Mutating a minibinder against ribosomal silencing factor RsfS

The target, RsfS from Elusimicrobiota, possibly a single domain of the protein: MTKIDFFTLAIKAAEIADDKKAVDTIILDIRGVTAIANYFVITTAFSTPQINAISLGIEKIFKEQDIKPLRKDGVSSSSWRVIDYGGIVIHVMSPGIRESYKLEKLWENAKIIEPKILKVKSKKTDCRH

The starting binder, 63 residues long: QNRLIKLEKKSLKKLKAMLKEVKAKIAETDSGEKKELYKDMKSGIRFLISRTEEAIERLEAEQ

Computed backbone of the complex, before any changes:
């Protein structure tokens, strides 16, 4: 099975961000709204070290599955990091960037998926943050 | 198809307008932290522009 399931990857990326204490993580289902990607994973981080930790954590786990990014943008940036896996695009944003450019509003008909709802069945049942 | 191409071109126009605005903010700003924020916004907007242009090219090639 070499076919990539981009939704499963989006969920994994969201889990890694949560483990690194990111906040306001969403998955934006943009299929049929735009051809840019199938999903965006959008998350908020409060410092450059945290942005780096999230980004490297995702890259490490995906590399273990032989999944490499097509490109990375904002690598020198302290407030908006983009990791482009083709079918999913991961955005790690500072609060200032997140508030100024609400990506989820750019594609008004996109479905917003909150991964914490999907994690209700995990070991952290009833964990509210 | 044709509807999606139209939507992508509309999105591209919005993104280019956002890019113009952020470039003006960079030119107006002398402070290090705020100017760096605007430069990071510019970089992210340019990424979205590039991906949108690639999507249009792909969709037009499929026609």
């Amino acid at each position: 099975m070499t076919k990539i399931d981009f939704f499963t990857l989006a969920i994994k990326a969201a889990e890694i961000a949560d483990d690194k204490k990111a906040v306001d993580t969403i998955i934006l289902d943009i299929r049929g709204v735009t051809a840019i990607a199938n999903y965006f994973v959008i998350t908020t981080a409060f410092s450059t070290p945290q942005i780096n930790a999230i980004s490297l954590g995702i890259e490490k786990i995906f590399k273990e599955q032989d999944i490499k990014p097509l490109r990375k943008d904002g690598v020198s940036s302290s407030s908006w990091r983009v990791i482009d896996y083709g079918g999913i695009v991961i955005h790690v944003m500072s609060p200032g960037i997140r508030e100024s450019y609400k990506l989820e509003k750019l594609w008004e008909n996109a479905k917003i998926i909150e991964p914490k709802i999907l994690k209700v069945k995990s070991k952290k049942t009833d964990c509210r943050h | 198809q044709n509807r999606l191409i139209k939507l992508e071109k509309k999105s591209l126009k919005k993104l280019k307008a956002m890019l113009k605005e952020v470039k003006a903010k960079i030119a107006e700003t002398d402070s290090g932290e705020k100017k760096e924020l605007y430069k990071d916004m510019k970089s992210g907007i340019r990424f979205l522009i590039s991906r949108t242009e690639e999507a249009i090219e792909r969709l037009e090639a499929e026609q």

The binder meets the target with two helices. Helix 1 touches the target loop carrying V33, T34 and A35, and farther along reaches target Y101 and L106. Helix 2 runs from target I97 and the serine loop S77 to S79, across the strand residues F40, W80, V82, D84 and V89, to A35 and I36. All structures and binding effects described here come from computation, and none has been measured in a laboratory. Each mutant is made from the running best and compared with it.

Mutant 1. E8D shortens a helix 1 glutamate that lies against target T34 and hydrogen bonds to both T34 and the backbone of A35. The mutation is predicted to boost binding greatly, and this becomes the running best. D8 keeps the same contacts, while binder L4, L7 and T52 newly reach target G32, V33 and I36, respectively. Making the same bonds with a shorter side chain probably draws the binder closer to this loop.

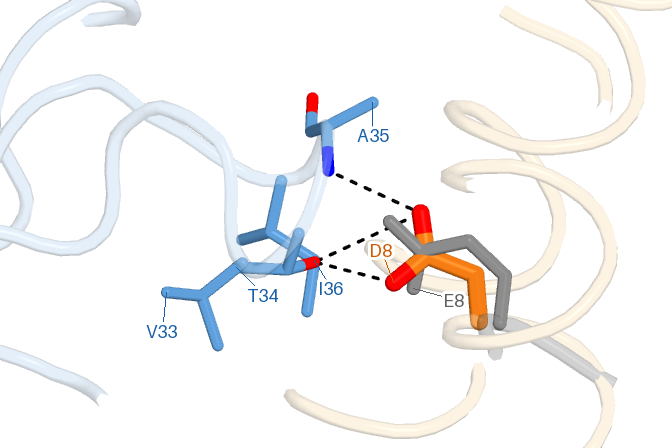
E8D beside target V33, T34, A35 and I36, with the old side chain in gray, the new one in orange and target residues in blue. Throughout, dashed lines are the polar contacts of just the one model drawn; some don't hold up in repeat predictions, and the text doesn't count them.

Mutant 2. L4S and F47L are made together. L4, in helix 1, covers target G32, V33 and T34, and F47, in helix 2, spreads over R71, D73, V82, D84 and V89. The pair is expected to be a far weaker binder and is dropped. S4 only grazes A35, and L47 keeps just D73 and V82. Both sites lose nonpolar surface, which plausibly explains the loss, though their shares cannot be separated.

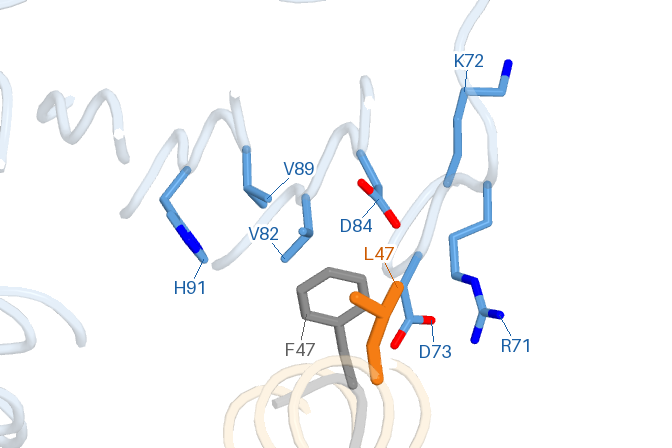
F47L with target R71, D73, V82, D84 and V89 among the surrounding residues.

Mutant 3. K35L replaces a helix 2 lysine that has no lasting contact with the target. Predicted binding is essentially unchanged, so the running best stands. The leucine finds no partner either, and a hydrophobic side chain presumably gains little where there is no target surface to bury it against.

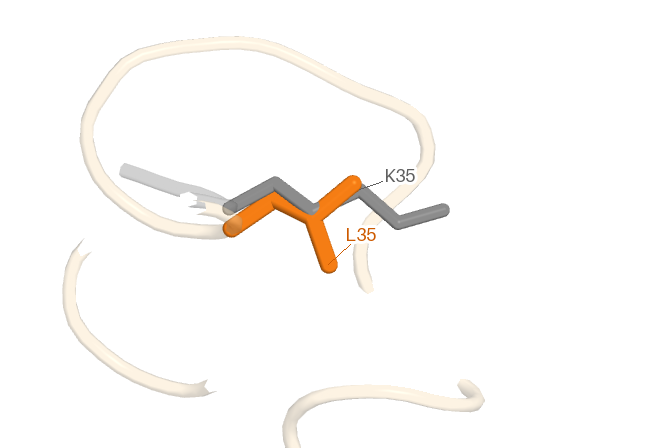
K35L, with no target residue near enough to be drawn.

Mutant 4. L4Y and F47G alter the leucine on the target's G32 to T34 stretch and the phenylalanine over its strands. Together they are predicted to diminish binding sharply, and neither is kept. Y4 touches G32, T34 and A35 but gives up V33, while G47 loses its hold on the target altogether. Removing the ring and putting flexible glycine in a helix is the likelier cause, but the tyrosine may contribute too.

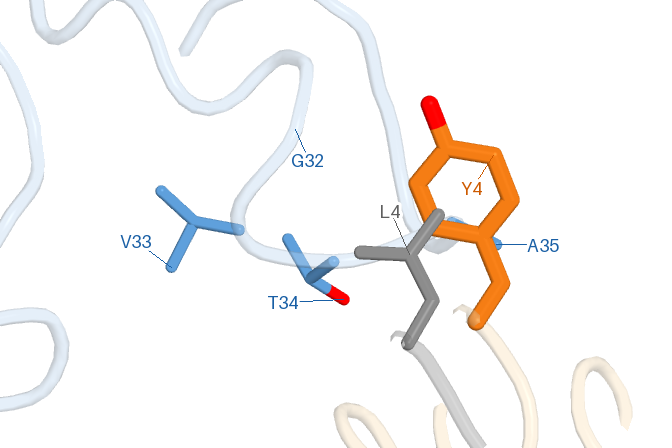
L4Y next to target G32, V33, T34 and A35.

Mutant 5. R51D reverses a charge in helix 2. R51 forms a salt bridge with target D84, hydrogen bonds to the backbones of I36 and G86, and rests on I36, although it also sits near the like charge of R71. This mutant is expected to be a weaker binder and is set aside. D51 pairs with R71 but faces the negative D84 and loses the backbone bonds. Binder F47, L48 and T52 also shed contacts, so the new salt bridge apparently cannot make up for the disruption.

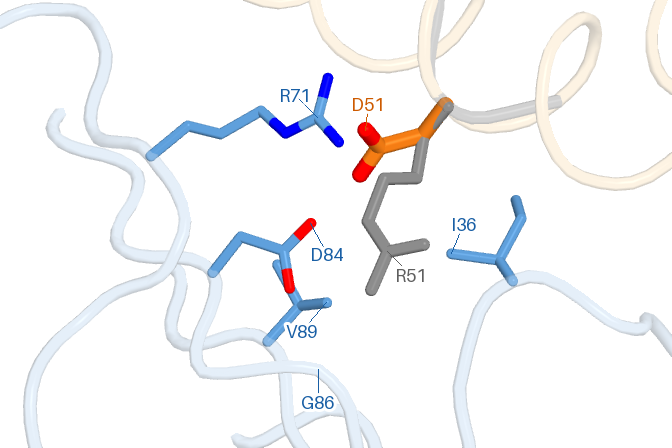
R51D among target I36, R71, D84, G86 and V89.

Mutant 6. R58P replaces an arginine near the end of helix 2 that hydrogen bonds to the backbone of target A35. The change is predicted to diminish binding, leaving the running best in place. P58 makes no steady contact, and neighboring binder L59 comes off A35 as well. Proline cannot donate the lost bond and probably distorts the helix.

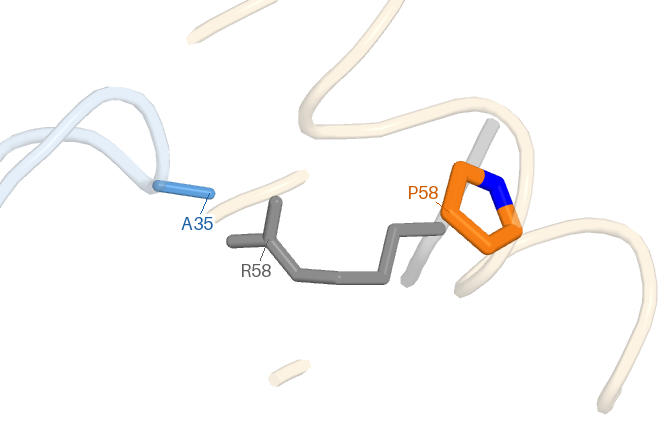
R58P beside target A35.

Mutant 7. M41F and E54Q both lie in helix 2, where M41 rests on target I97 and Y101 and E54 forms a salt bridge with R71. No clear change in binding is predicted, and the pair is not carried forward. F41 adds target W80, but binder I45 loses Y101 and Q54 lets go of R71. Either both mutations are near neutral or a gain offsets a loss.

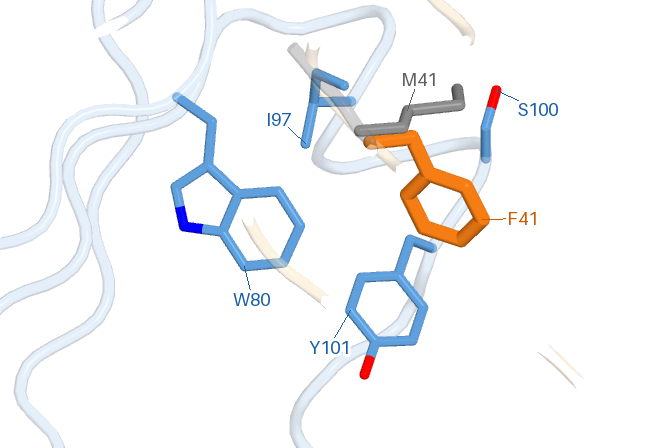
M41F with target W80, I97, S100 and Y101.

Mutant 8. I45L swaps a helix 2 isoleucine lying against target Y101 for its isomer. The mutant is expected to bind about as well as the running best, which stays. L45 still meets Y101, and binder M18 and V22 pick up L106 and Y101, respectively, without evident benefit. The tyrosine seems to accept either branching pattern.

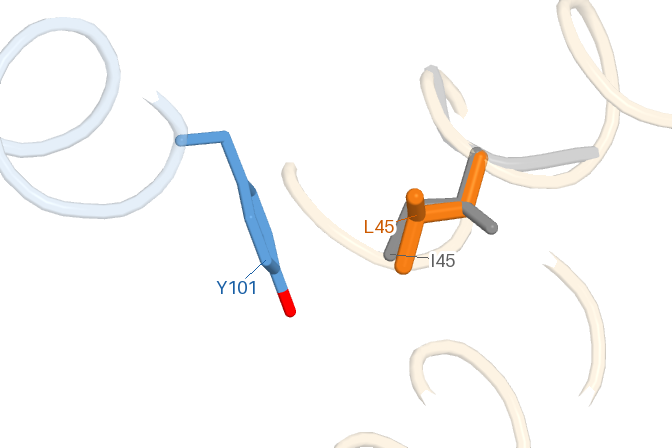
I45L against target Y101.

Mutant 9. R51K changes the arginine that pairs with target D84 and bonds to the I36 and G86 backbones. Predicted binding holds level, and the arginine is retained. K51 loses those backbone bonds but keeps the salt bridge and lies against I36 and D84. Set beside R51D, this suggests that a long, positive side chain matters more here than arginine's extra hydrogen bonds.

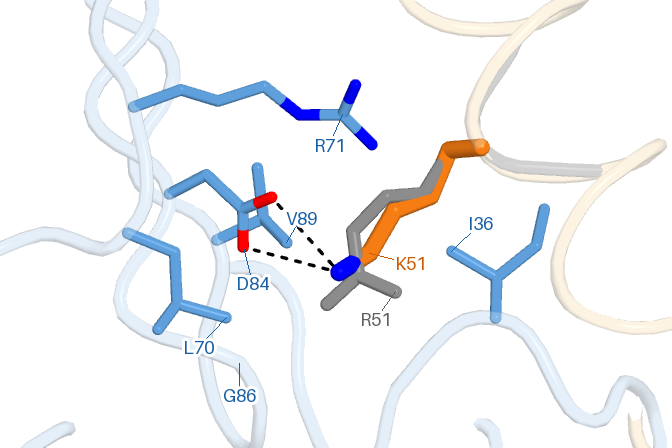
R51K near target I36, R71, D84 and G86.

Mutant 10. K6R exchanges one basic residue for another at a helix 1 position that does not engage the target. It leaves predicted binding much as it was and is not adopted. R6 also stays clear of the target, as one might expect of a conservative change outside the interface.

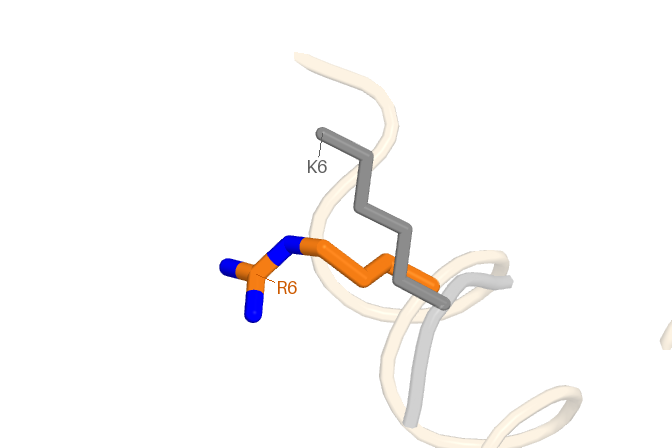
K6R, with no target residue within drawing range.

Mutant 11. D40Q and I45M are combined in helix 2. D40 hydrogen bonds to target S77, S78 and S79, including the backbones of the latter two, and I45 touches Y101. A weaker binder is expected, so both mutations are discarded. Q40 holds only S77, while M45 stays on Y101 and adds a backbone hydrogen bond to it. Binder M41 loses I97, and L48 loses W80. A short carboxylate probably fits the serine loop better than a longer, neutral amide, but the methionine could share the blame.

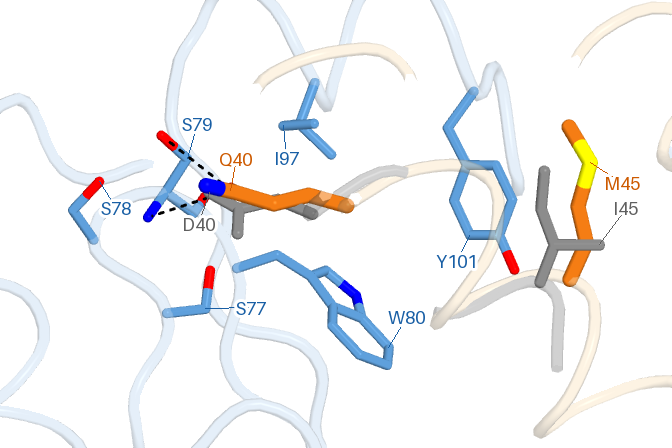
D40Q and I45M with target S77, S78, S79, W80, I97 and Y101.

Mutant 12. M41L replaces the helix 2 methionine lying on target I97 and Y101. It is predicted to boost binding and becomes the running best. L41 keeps both partners and adds W80 and S100. Nearby, binder E21 hydrogen bonds to Y101, V22 meets the same ring, and L37 reaches G96. Compact, less flexible leucine may seat this end of the binder more snugly. Touching W80 is unlikely to be the whole explanation, since F41 does so in mutant 7 with no net gain.

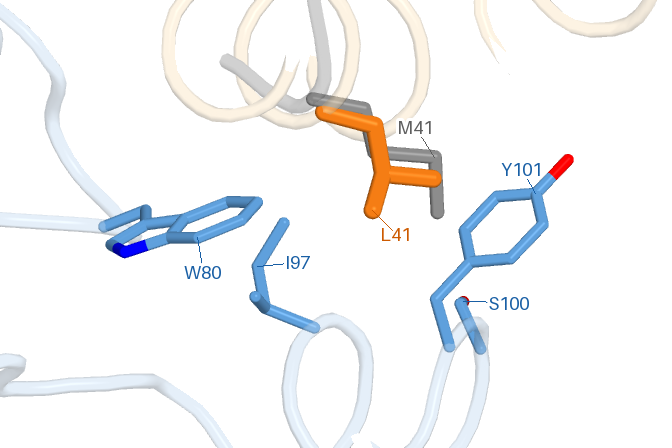
M41L among target W80, I97, S100 and Y101.

Mutant 13. K42R alters the next residue in helix 2, a lysine without a steady target partner. The predicted effect on binding is negligible, and K42 stays. The arginine makes no lasting contact either, probably because the turn of the helix points it away from the surface that L41 occupies.

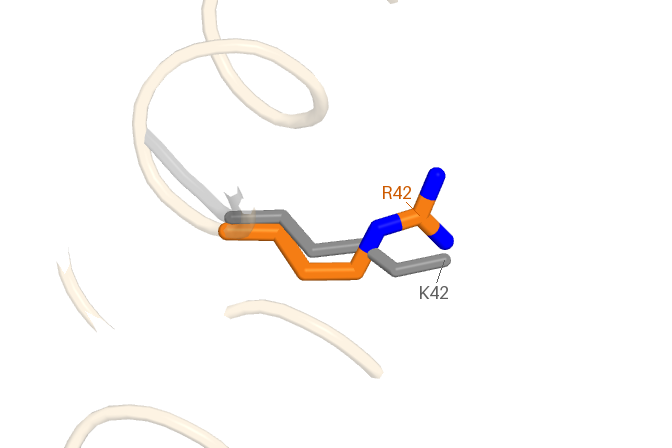
K42R, with no target residue close enough to appear.

Mutant 14. S11T adds a methyl group to a helix 1 serine that only brushes target L106 and W107. The mutant is expected to be neither a stronger nor a weaker binder, and it is not kept. T11 does settle against W107, but this small contact at the edge of the site seems to count for little.

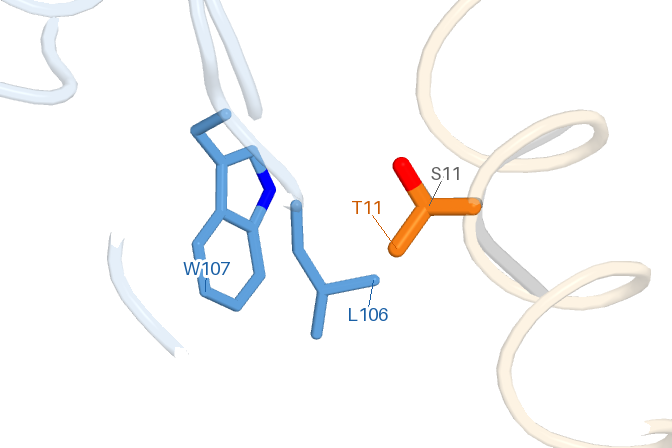
S11T near target L106 and W107.

Mutant 15. M18D and E57A come together. M18, in helix 1, lies on target Y101, whereas E57, in helix 2, has no steady contact. The result is expected to be a stronger binder, and both mutations enter the running best. D18 stays against Y101 and now hydrogen bonds to it, while binder E21 and V22 release that tyrosine and D40 loses a bond to S78. A57 remains out of contact. Aspartate may be a good partner for the tyrosine hydroxyl, and alanine may steady the helix, but neither is tested alone.

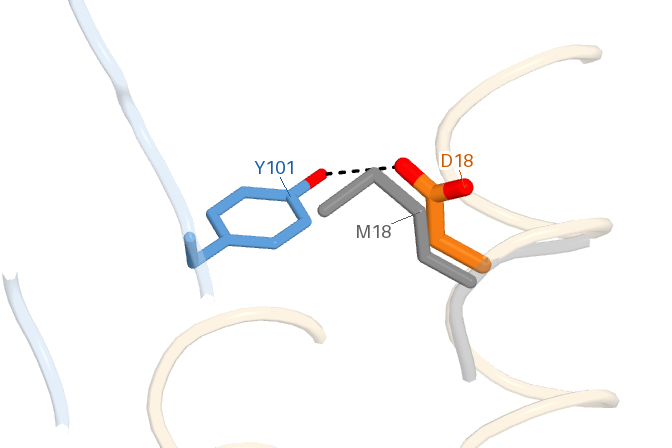
M18D beside target Y101.

Mutant 16. R51H and R58I replace two helix 2 arginines, the first paired with target D84 and bonded to the I36 and G86 backbones, the second bonded to the A35 backbone. The combination is predicted to diminish binding and is rejected. H51 retains only I36, I58 has no steady partner, and binder F47 slips off D84 and V89. Short, mostly neutral histidine is probably a poor match for D84, and isoleucine's side chain cannot hydrogen bond, so either could be responsible.

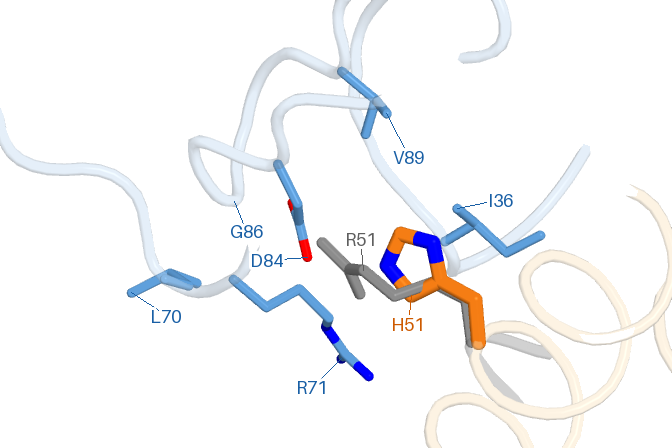
R51H near target I36, R71, D84, G86 and V89.

Mutant 17. K35L returns alongside L37F, both in helix 2. K35 is out of contact, while L37 touches target G96 and I97. Binding is predicted to stay about the same, and the running best is unchanged. L35 again finds nothing. F37 extends to S100, binder D40 regains bonds to S78, and L48 meets W80. There seems to be room for the ring, but the contacts do not explain why these additions bring no gain.

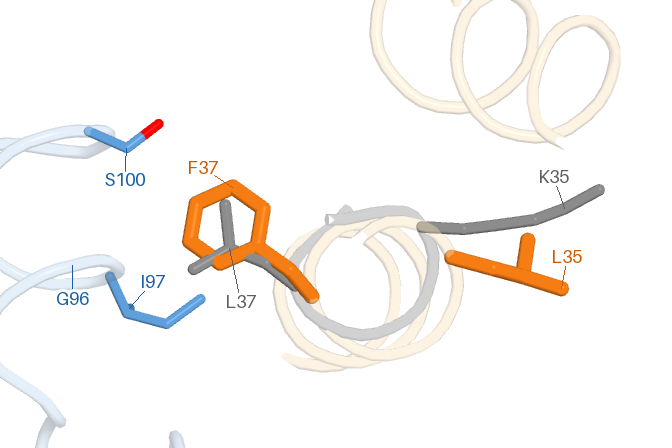
L37F and K35L, with target G96, I97 and S100.

The best design overall is mutant 15, which carries E8D, M18D, M41L and E57A. It is expected to be a much stronger binder than the starting design, and its interface is modelled with confidence.

Its sequence: QNRLIKLDKKSLKKLKADLKEVKAKIAETDSGEKKELYKDLKSGIRFLISRTEEAIARLEAEQ

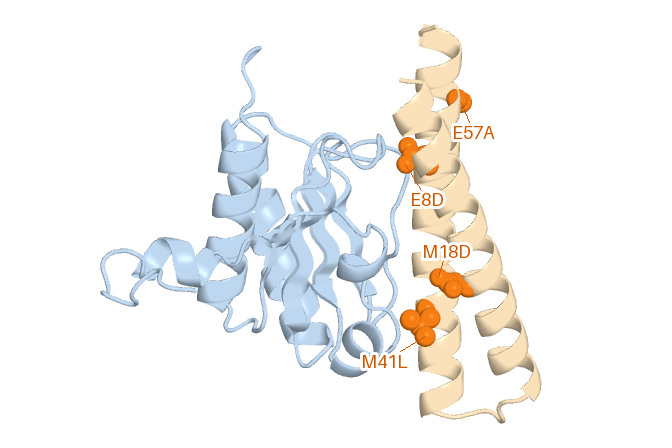
The final complex, with the target in pale blue, the binder in pale orange and the side chains that differ from the start as orange spheres.

For this target, the predictions favor a close fit to the loop from G32 to I36. Aspartate at binder position 8, bonded to target T34 and the A35 backbone, gives the largest predicted gain. Binder L4, L7, T52, A55 and L59 pack around the same loop, and R58 supplies another bond to the A35 backbone.

Across the target's strands, the predictions favor a long, positive side chain at binder position 51, arginine or lysine, to pair with D84. They also support keeping binder F47 over V82 and V89, and binder D40 at the serine loop, although those two are changed only alongside other mutations. Around target W80, I97 and Y101, leucine is the favored residue at binder position 41, and isoleucine or leucine serves at 45. Aspartate at 18 offers Y101 a hydrogen bond, with its predicted benefit seen only together with A57.

The changes to avoid are an acid at binder position 51, proline at 58, replacing both arginines with histidine and isoleucine, and shrinking F47 while altering L4. Substitutions at the noncontacting binder positions 6, 35 and 42, or added bulk at 11 and 37, bring no predicted benefit.